# Antibody substitutions at the interface with YybR

The target was the putative HTH-type transcriptional regulator YybR, whose residues appear without a prefix: MKPNTDIICVKSLKKIMEIFGGKWSFLIMGELHDGAKRFNEMNRNLGISTKALSDALKSLEANGIITRTVYPTSPVTVEYSLTEKGRDFEQVFIEMRNWGMKWLKNDI

The starting antibody Fv, numbered sequentially along its heavy (H:) and light (L:) chains, was: VH: QVQLVQSGAEVKKPGSSVKVSCKASGGSISFWIYTISWVRQAPGQGLEWMGGIIIFFGTTNYAQKFQGRVTITADESTSTAYMELSSLRSEDTAVYYCARINTRGVIIVWGQGTTVTVSS VL: DIQMTQSPSSVSTSVGDRVTITCRASQDIDDYLAWYQQKPGKAPKLLIYDADRLDSGVPSRFSGSGSGTDFTLTISTLQPEDFATYYCQQSKSLPFTFGGGTKVDIK

The predicted pose of the binder on its target:
Amino acid sequence: MKPNTDIICVKSLKKIMEIFGGKWSFLIMGELHDGAKRFNEMNRNLGISTKALSDALKSLEANGIITRTVYPTSPVTVEYSLTEKGRDFEQVFIEMRNWGMKWLKNDI
Amino acid sequence: QVQLVQSGAEVKKPGSSVKVSCKASGGSISFWIYTISWVRQAPGQGLEWMGGIIIFFGTTNYAQKFQGRVTITADESTSTAYMELSSLRSEDTAVYYCARINTRGVIIVWGQGTTVTVSS
Amino acid sequence: DIQMTQSPSSVSTSVGDRVTITCRASQDIDDYLAWYQQKPGKAPKLLIYDADRLDSGVPSRFSGSGSGTDFTLTISTLQPEDFATYYCQQSKSLPFTFGGGTKVDIK
């Protein structure tokens, strides 16, 4: 069986780069690994600007990596959580980190 | 909110070493984005930053005062950071805290503290 | 190293009073300043970060101000549960450094 894997691979890699091209995406995904969080909690825990966090969350949501859930409380509560698609990226994180530890530790 | 749980109190003799553990309650991926600092407090005294580790890179920084005596490490498979202080003296008697810091260096989570007593 | 000079070292005051604690950095730290509260036998707790941002769950009677080298923590109406020692901390540069602490006692 010889599927057309070269075309699928190129399209998949391009999409991955579009999803994770922002520098905060990995930190946000790591923060949400432990459960749903509100905007201000993530902002506090990561220490990034409100604009940077907002832009990164919009991108991750648009790509199906996270979900934004609105609860009818007073005031309204908004939480962000990883989707199944977002959680599946964990093994990729592990391999990227392992490669970085091996090859990049002294360059950083 | 992720918790940092430290190992129990220790009584040590001068000249020996102590190794304090700091376990994060989150999953391994969450731990890998952490930066962990170690801060100590001698009895009746203020807070003193000892050093820290950026987990993702394994990069360590130590306060000059502790350079050569302190070693900070992490084990990602157990989500645990360690601080080892060697050549202990009575002045090293203190509560030792691990702490998660954010990218601006703010301590957002404190461990419960580990009392280390150095006496003959 | 950036030295943090905190004053006063202690204050005895009454419930309902306004308490002001100051922290001075030996060089410009922009807004890289946090305040912590520590009660006896407990780990410190974050009160204020980025000089003036209140941490979640911290009562609104606490406020922080300042930038550059001079910073202030204010407790507008002291409550019995505010008996504690307060520390400032700079995070502009390594090594991170703390003020010497201010012990707030209720008379």

All structures and binding effects described here are computed predictions, not experimental measurements.

## The heavy-chain loops along the target helices

The first candidate, H:S28Y + H:R100T + H:T103L, had weaker predicted binding than the starting Fv, which remained the working design. In CDR-H3, H:R100 had formed a salt bridge with E31 that the short, neutral threonine could not replace. H:L103 kept a main-chain hydrogen bond to L46 and reached W24, while H:Y28 in CDR-H1 only grazed D34. Backbone hydrogen bonds to D34 and R97 also disappeared, so the missing charge pair was just one plausible cause.

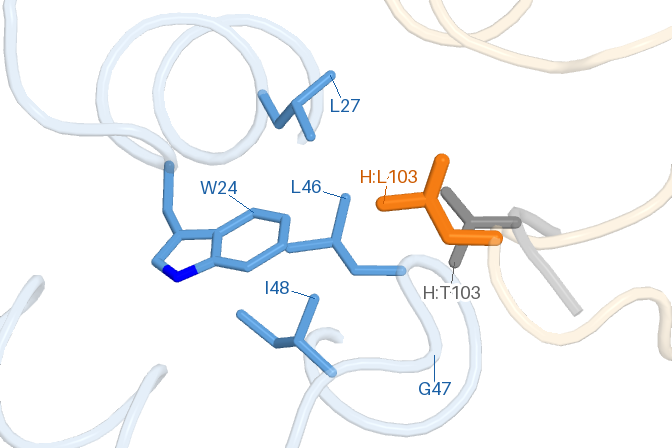
H:T103L near W24, L46 and G47, with the old side chain in gray, the new one in orange and target residues in blue. These views use one predicted model apiece and draw its polar contacts as dashes; some don't hold up in repeat predictions, and the text doesn't count them.

With H:I55P + H:F57Y + H:R100N, predicted affinity was far lower, and the antibody could not be placed reliably. The backbone of H:I55 in CDR-H2 had hydrogen-bonded to R97, and H:F57 had rested against target I108. Proline may have distorted that loop just as asparagine removed the charge facing E31.

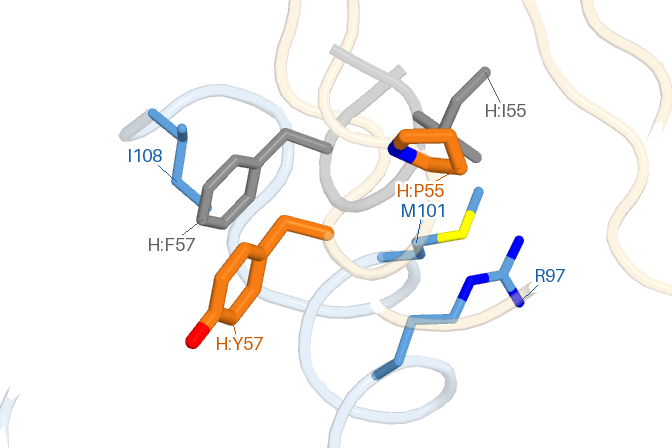
H:F57Y and H:I55P with target residues R97, M101 and I108.

H:G27A + L:D55N left predicted binding about the same and was not kept. Alanine in CDR-H1 lost the glycine's backbone hydrogen bond to D34. In CDR-L2, the salt bridge from L:D55 to R44 became a hydrogen bond, suggesting that a neutral polar group of similar size could serve this arginine.

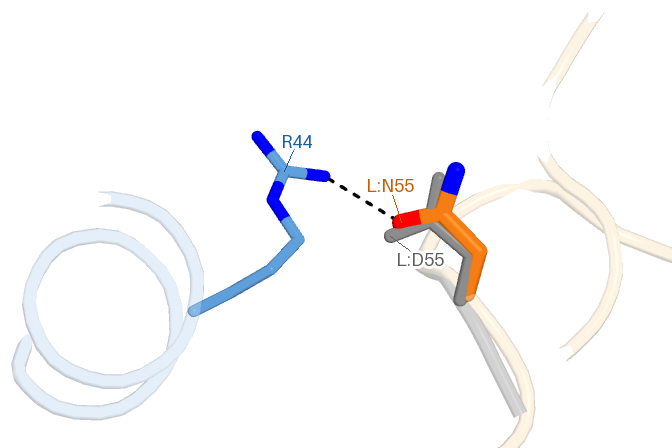
L:D55N beside target R44.

Predicted affinity was essentially unchanged by H:I33V + H:Y34M + H:G58L, so the working design stood. In CDR-H1, valine still lay against L27 and G30 but exchanged E31 for F93, and methionine lost the tyrosine's glancing contact with D34. In CDR-H2, H:L58 met M101, and neighbouring H:F57 settled against G100 and M101. Either this added packing was worth little, or the CDR-H1 substitutions offset it.

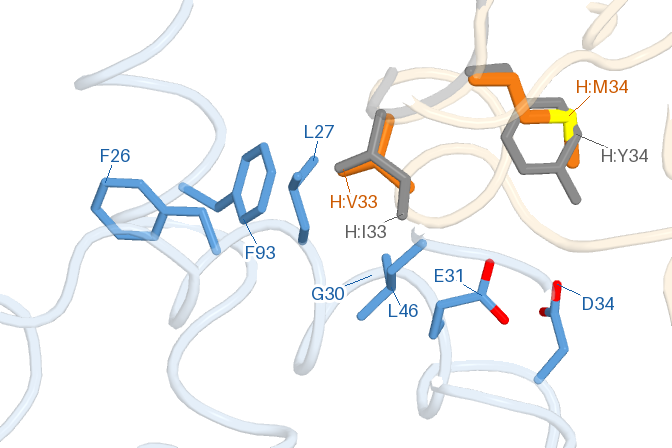
H:I33V and H:Y34M among L27, G30, E31, D34 and F93.

The candidate H:I29W + H:R100T gave weaker predicted binding. In CDR-H1, tryptophan kept the isoleucine's contacts with H33 and E90 but touched I94 in place of F93. Threonine again left E31 without its salt bridge, and packing from H:I108 to N45 and from L:Y49 to R44 was lost. The shared substitution with the first candidate cast suspicion on H:R100T, although the tryptophan's own effect was unresolved.

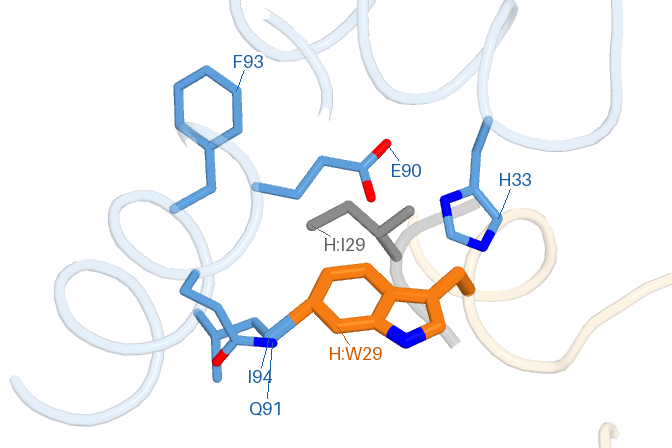
H:I29W with H33, E90, F93 and I94.

## Around R44 and D34

For H:Y34K + H:I108Q, predicted binding was much weaker, with no dependable model of the complex. H:Y34 had only brushed D34, whereas H:I108 in CDR-H3 had lain against R44 and N45 and hydrogen-bonded to R44 through its backbone. A branched hydrocarbon suits the aliphatic stem of an arginine, and flexible, polar glutamine may have supported it poorly.

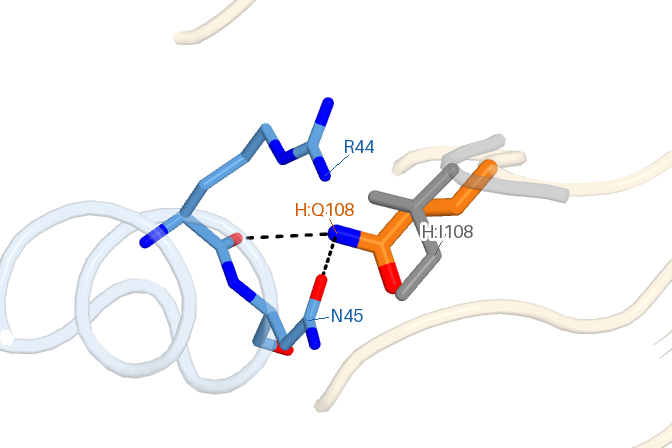
H:I108Q next to R44 and N45.

H:I55T + H:N102Q + L:D55L lowered predicted affinity sharply and left the binding geometry uncertain. H:N102 had hydrogen-bonded to the R44 backbone while fitting against L46 and G47, an arrangement that one extra methylene could upset. Leucine could not reproduce the salt bridge from L:D55 to R44, and threonine altered the CDR-H2 residue whose backbone held R97. Any of these might have contributed.

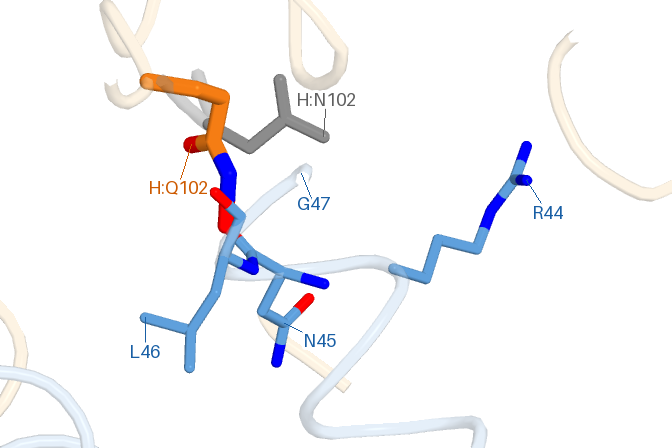
H:N102Q alongside the target segment from R44 to G47.

Predicted binding was far weaker with H:G27K + H:I108H, and no trustworthy placement emerged. Lysine might seem a match for D34, but H:G27 had bound that aspartate through its backbone, perhaps helped by glycine's flexibility. Histidine put a flat, polar ring where isoleucine had fitted against R44 and N45.

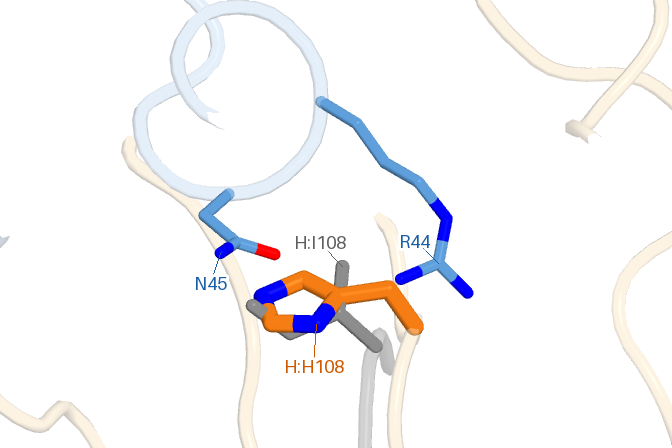
H:I108H with R44 and N45.

Combining H:N102L + H:I108S gave much lower predicted affinity and a complex too uncertain to interpret. Leucine has no amide to offer the R44 backbone, and serine lacks most of the isoleucine's packing surface. CDR-H3 appeared to need its polar and nonpolar groups in their original places.

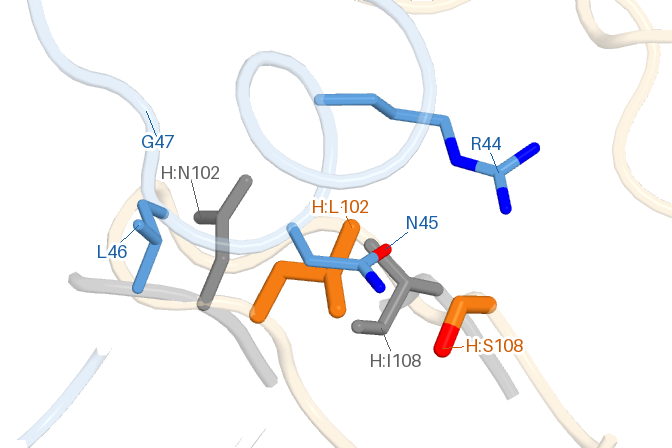
H:N102L and H:I108S beside R44, N45, L46 and G47.

H:G26K + H:T103L made no appreciable difference to predicted binding and was set aside. The CDR-H1 lysine leaned on D34 without forming a salt bridge, while H:G27 lost its hydrogen bond there and H:I29 drew away from F93. H:L103 traded the threonine's side-chain hydrogen bonds to the L46 and G47 backbone for nonpolar contact with W24 and L46, keeping the main-chain bond. Gains and losses may have cancelled.

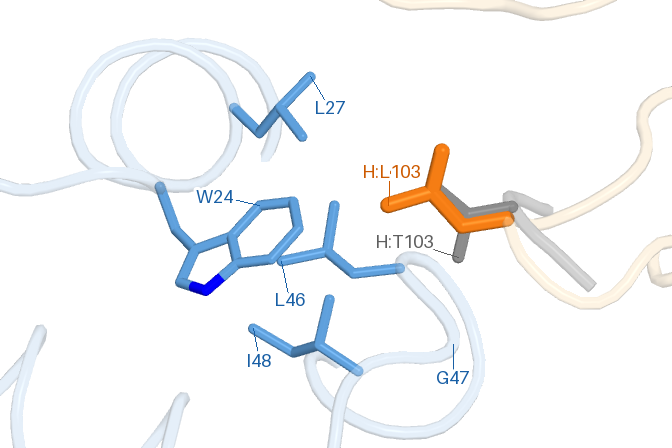
H:T103L among W24, L27, L46, G47 and I48.

With H:R100T + L:Y49D, predicted affinity was far lower, and the antibody had no well-defined position on the target. Besides removing the partner of E31, this candidate replaced a framework tyrosine that had lain against R44. Aspartate offers a complementary charge, but it probably could not stand in for the broad aromatic surface.

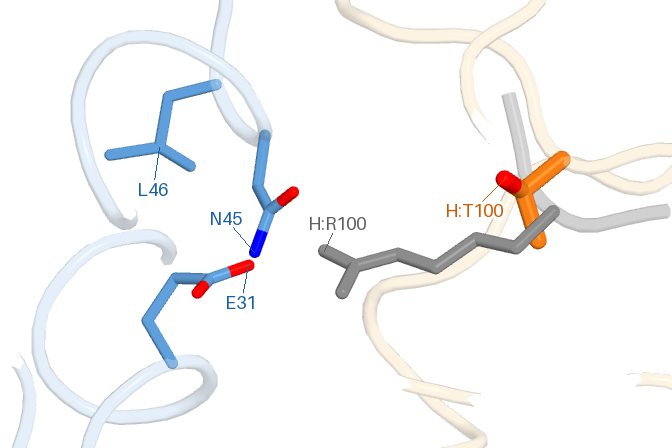
H:R100T near E31, N45 and L46.

The pair H:I108Q + L:D55E made predicted binding much weaker. No reliable contacts could be read from the model, but both original residues had engaged R44. Glutamate preserved the charge while lengthening the side chain, which may have misplaced it. Every candidate that replaced H:I108 had fared similarly, implicating that isoleucine, though it was never changed alone.

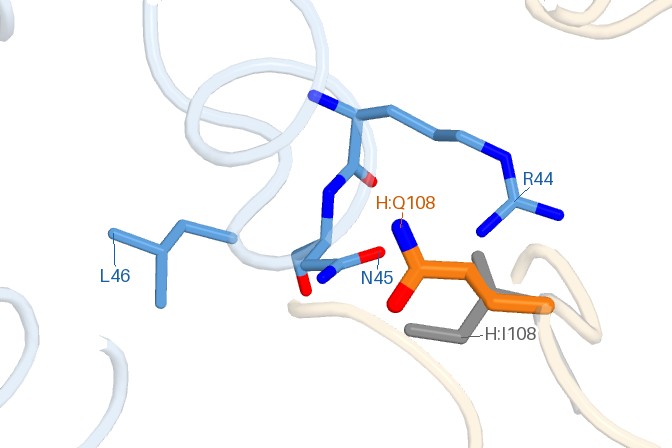
H:I108Q near R44, N45 and L46, with the variant superimposed on the working design's pose.

## The surfaces around F93 and M101

H:G26S + H:G58L gave far stronger predicted binding and became the working design. H:S26, like the glycine before it, only skimmed D34. H:G58 had hardly reached M101 or K105, whereas leucine lay against M101, a natural hydrophobic partner. H:F57 also gained contact with G100, H:I29 reached I94, and H:S30 hydrogen-bonded to the D34 backbone. The leucine offered the most visible explanation, but it had made the same contact alongside H:I33V + H:Y34M without a net benefit, so it could not take sole credit.

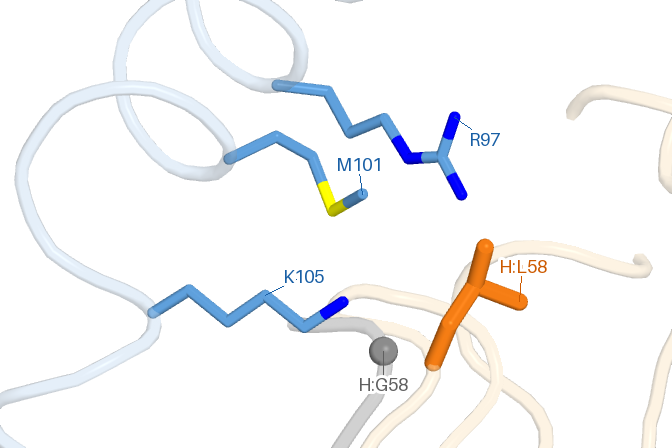
H:G58L with R97, M101 and K105.

On that background, predicted affinity was higher with H:I29W + H:W32L + H:T103L, and all three were carried forward. H:I29 had touched H33, E90, F93 and I94. Tryptophan let go of I94, added M29, G30 and F89, and hydrogen-bonded to the F26 backbone, a fit suited to a large ring with an NH donor. H:L32 retained contact with F93 and R97 but not I94. H:L103 again reached W24, and H:R100 gained a hydrogen bond to the N45 backbone.

H:W29 had not found this site earlier, when H:W32 and H:T100 were present. The smaller leucine at H:32 may have made room for it, although no candidate tested that separately.

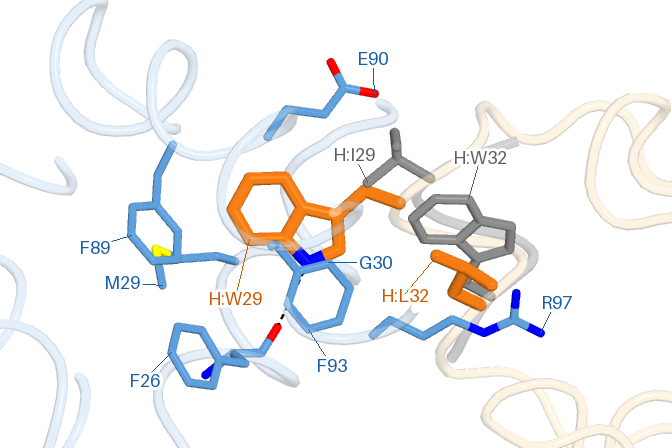
H:I29W and H:W32L among F26, M29, G30, F89, E90, F93 and R97.

H:F57Y + L:L94K strengthened predicted binding further, and both joined the working design. Tyrosine kept the ring against G100, M101 and K105 while giving up L104 and target I108. Its hydroxyl hydrogen-bonded to the G100 backbone, and its own backbone bonded to K105. Neither leucine nor lysine at L:94 in CDR-L3 made a lasting target contact, so tyrosine was the likelier contributor. Its earlier poor showing may have reflected the accompanying H:I55P + H:R100N.

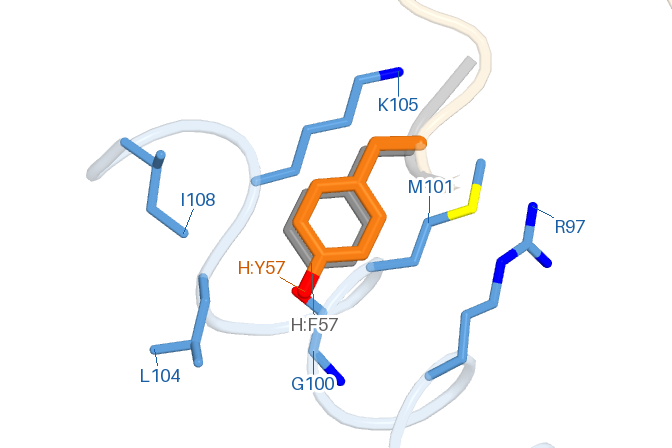
H:F57Y beside target G100, M101, L104, K105 and I108.

For H:L32D + H:Y57R, predicted affinity was far lower than that of the working design. Aspartate stayed against F93 and R97 and even formed a salt bridge with R97, but arginine kept none of the tyrosine's contacts. The backbone bonds from H:I55 and H:F56 to R97 vanished, as did the bond from H:W29 to F26. Arginine may have been unwelcome near K105, and placing a carboxylate beside F93 may have cost more than the new charge pair returned.

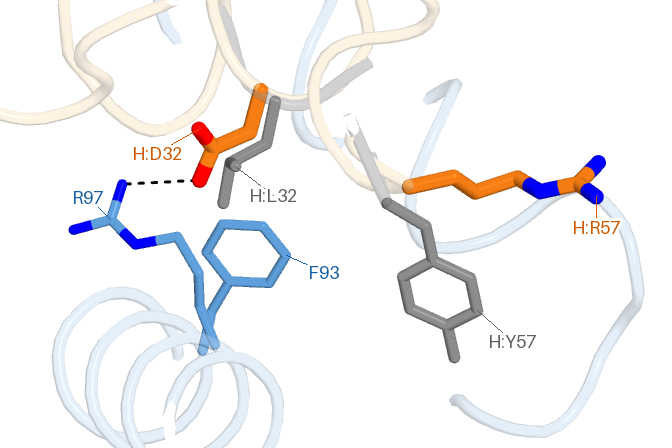
H:Y57R and H:L32D with F93 and R97, the previous binder superimposed on the new pose.

Predicted binding was weaker with H:S26G + H:W29T, and neither was retained. Contact with D34 stayed marginal on returning to glycine. Threonine reached only H33 and E90, abandoning the F26 hydrogen bond and the packing against M29, G30, F89 and F93. H:L32 and H:F56 also slipped off F93, and H:Y57 lost its bond to G100, suggesting that the tryptophan had helped seat both loops.

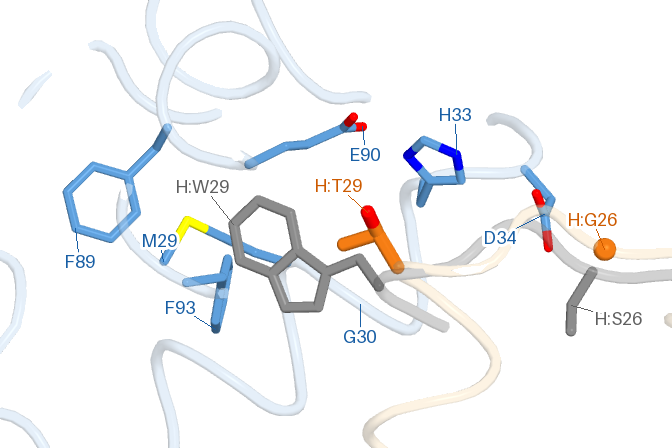
H:W29T and H:S26G near M29, H33, D34, F89, E90 and F93.

## The interface as a whole

The best design carried H:G26S + H:I29W + H:W32L + H:F57Y + H:G58L + H:T103L + L:L94K. Its interface was modelled with confidence, and its predicted binding was far stronger than that of the starting Fv.

Its sequence was: VH: QVQLVQSGAEVKKPGSSVKVSCKASSGSWSFLIYTISWVRQAPGQGLEWMGGIIIFYLTTNYAQKFQGRVTITADESTSTAYMELSSLRSEDTAVYYCARINLRGVIIVWGQGTTVTVSS VL: DIQMTQSPSSVSTSVGDRVTITCRASQDIDDYLAWYQQKPGKAPKLLIYDADRLDSGVPSRFSGSGSGTDFTLTISTLQPEDFATYYCQQSKSKPFTFGGGTKVDIK

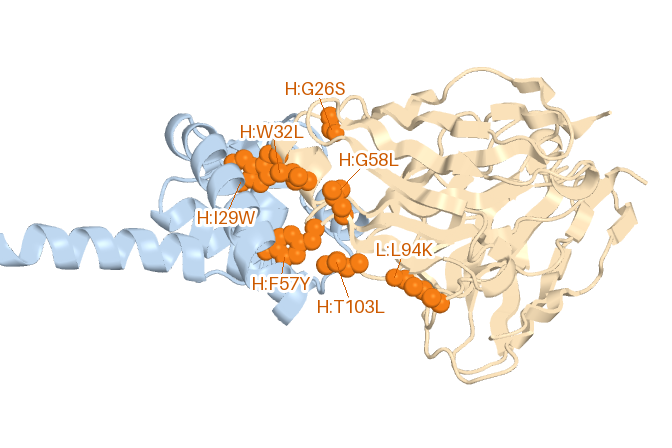
The whole final complex, with the target in pale blue, the binder in pale orange and side chains that differ from the start as orange spheres.

Along the YybR helices, the predictions favored hydrophobic packing combined with hydrogen bonds to the target backbone. That meant tryptophan at H:29 between F26 and F93, accompanied by the smaller leucine at H:32, and tyrosine at H:57 with leucine at H:58 around G100 and M101. H:G27 and H:S30 held D34, while the CDR-H2 backbone and the acidic framework residue H:E76 held R97.

Around E31 and the stretch from R44 to G47, they mostly favored the original chemistry: arginine at H:100, a short amide at H:102, a branched hydrophobe at H:108, an aromatic ring at L:49, and aspartate or asparagine at L:55. Either threonine or leucine at H:103 preserved the main-chain bond to L46.

Because substitutions always came in groups, these preferences were inferences about combinations. The predictions argued against removing the partner of E31, disturbing the packing around R44, introducing proline at H:55, shrinking H:29 to threonine, or placing charges at H:32 and H:57 together, even when a new salt bridge resulted.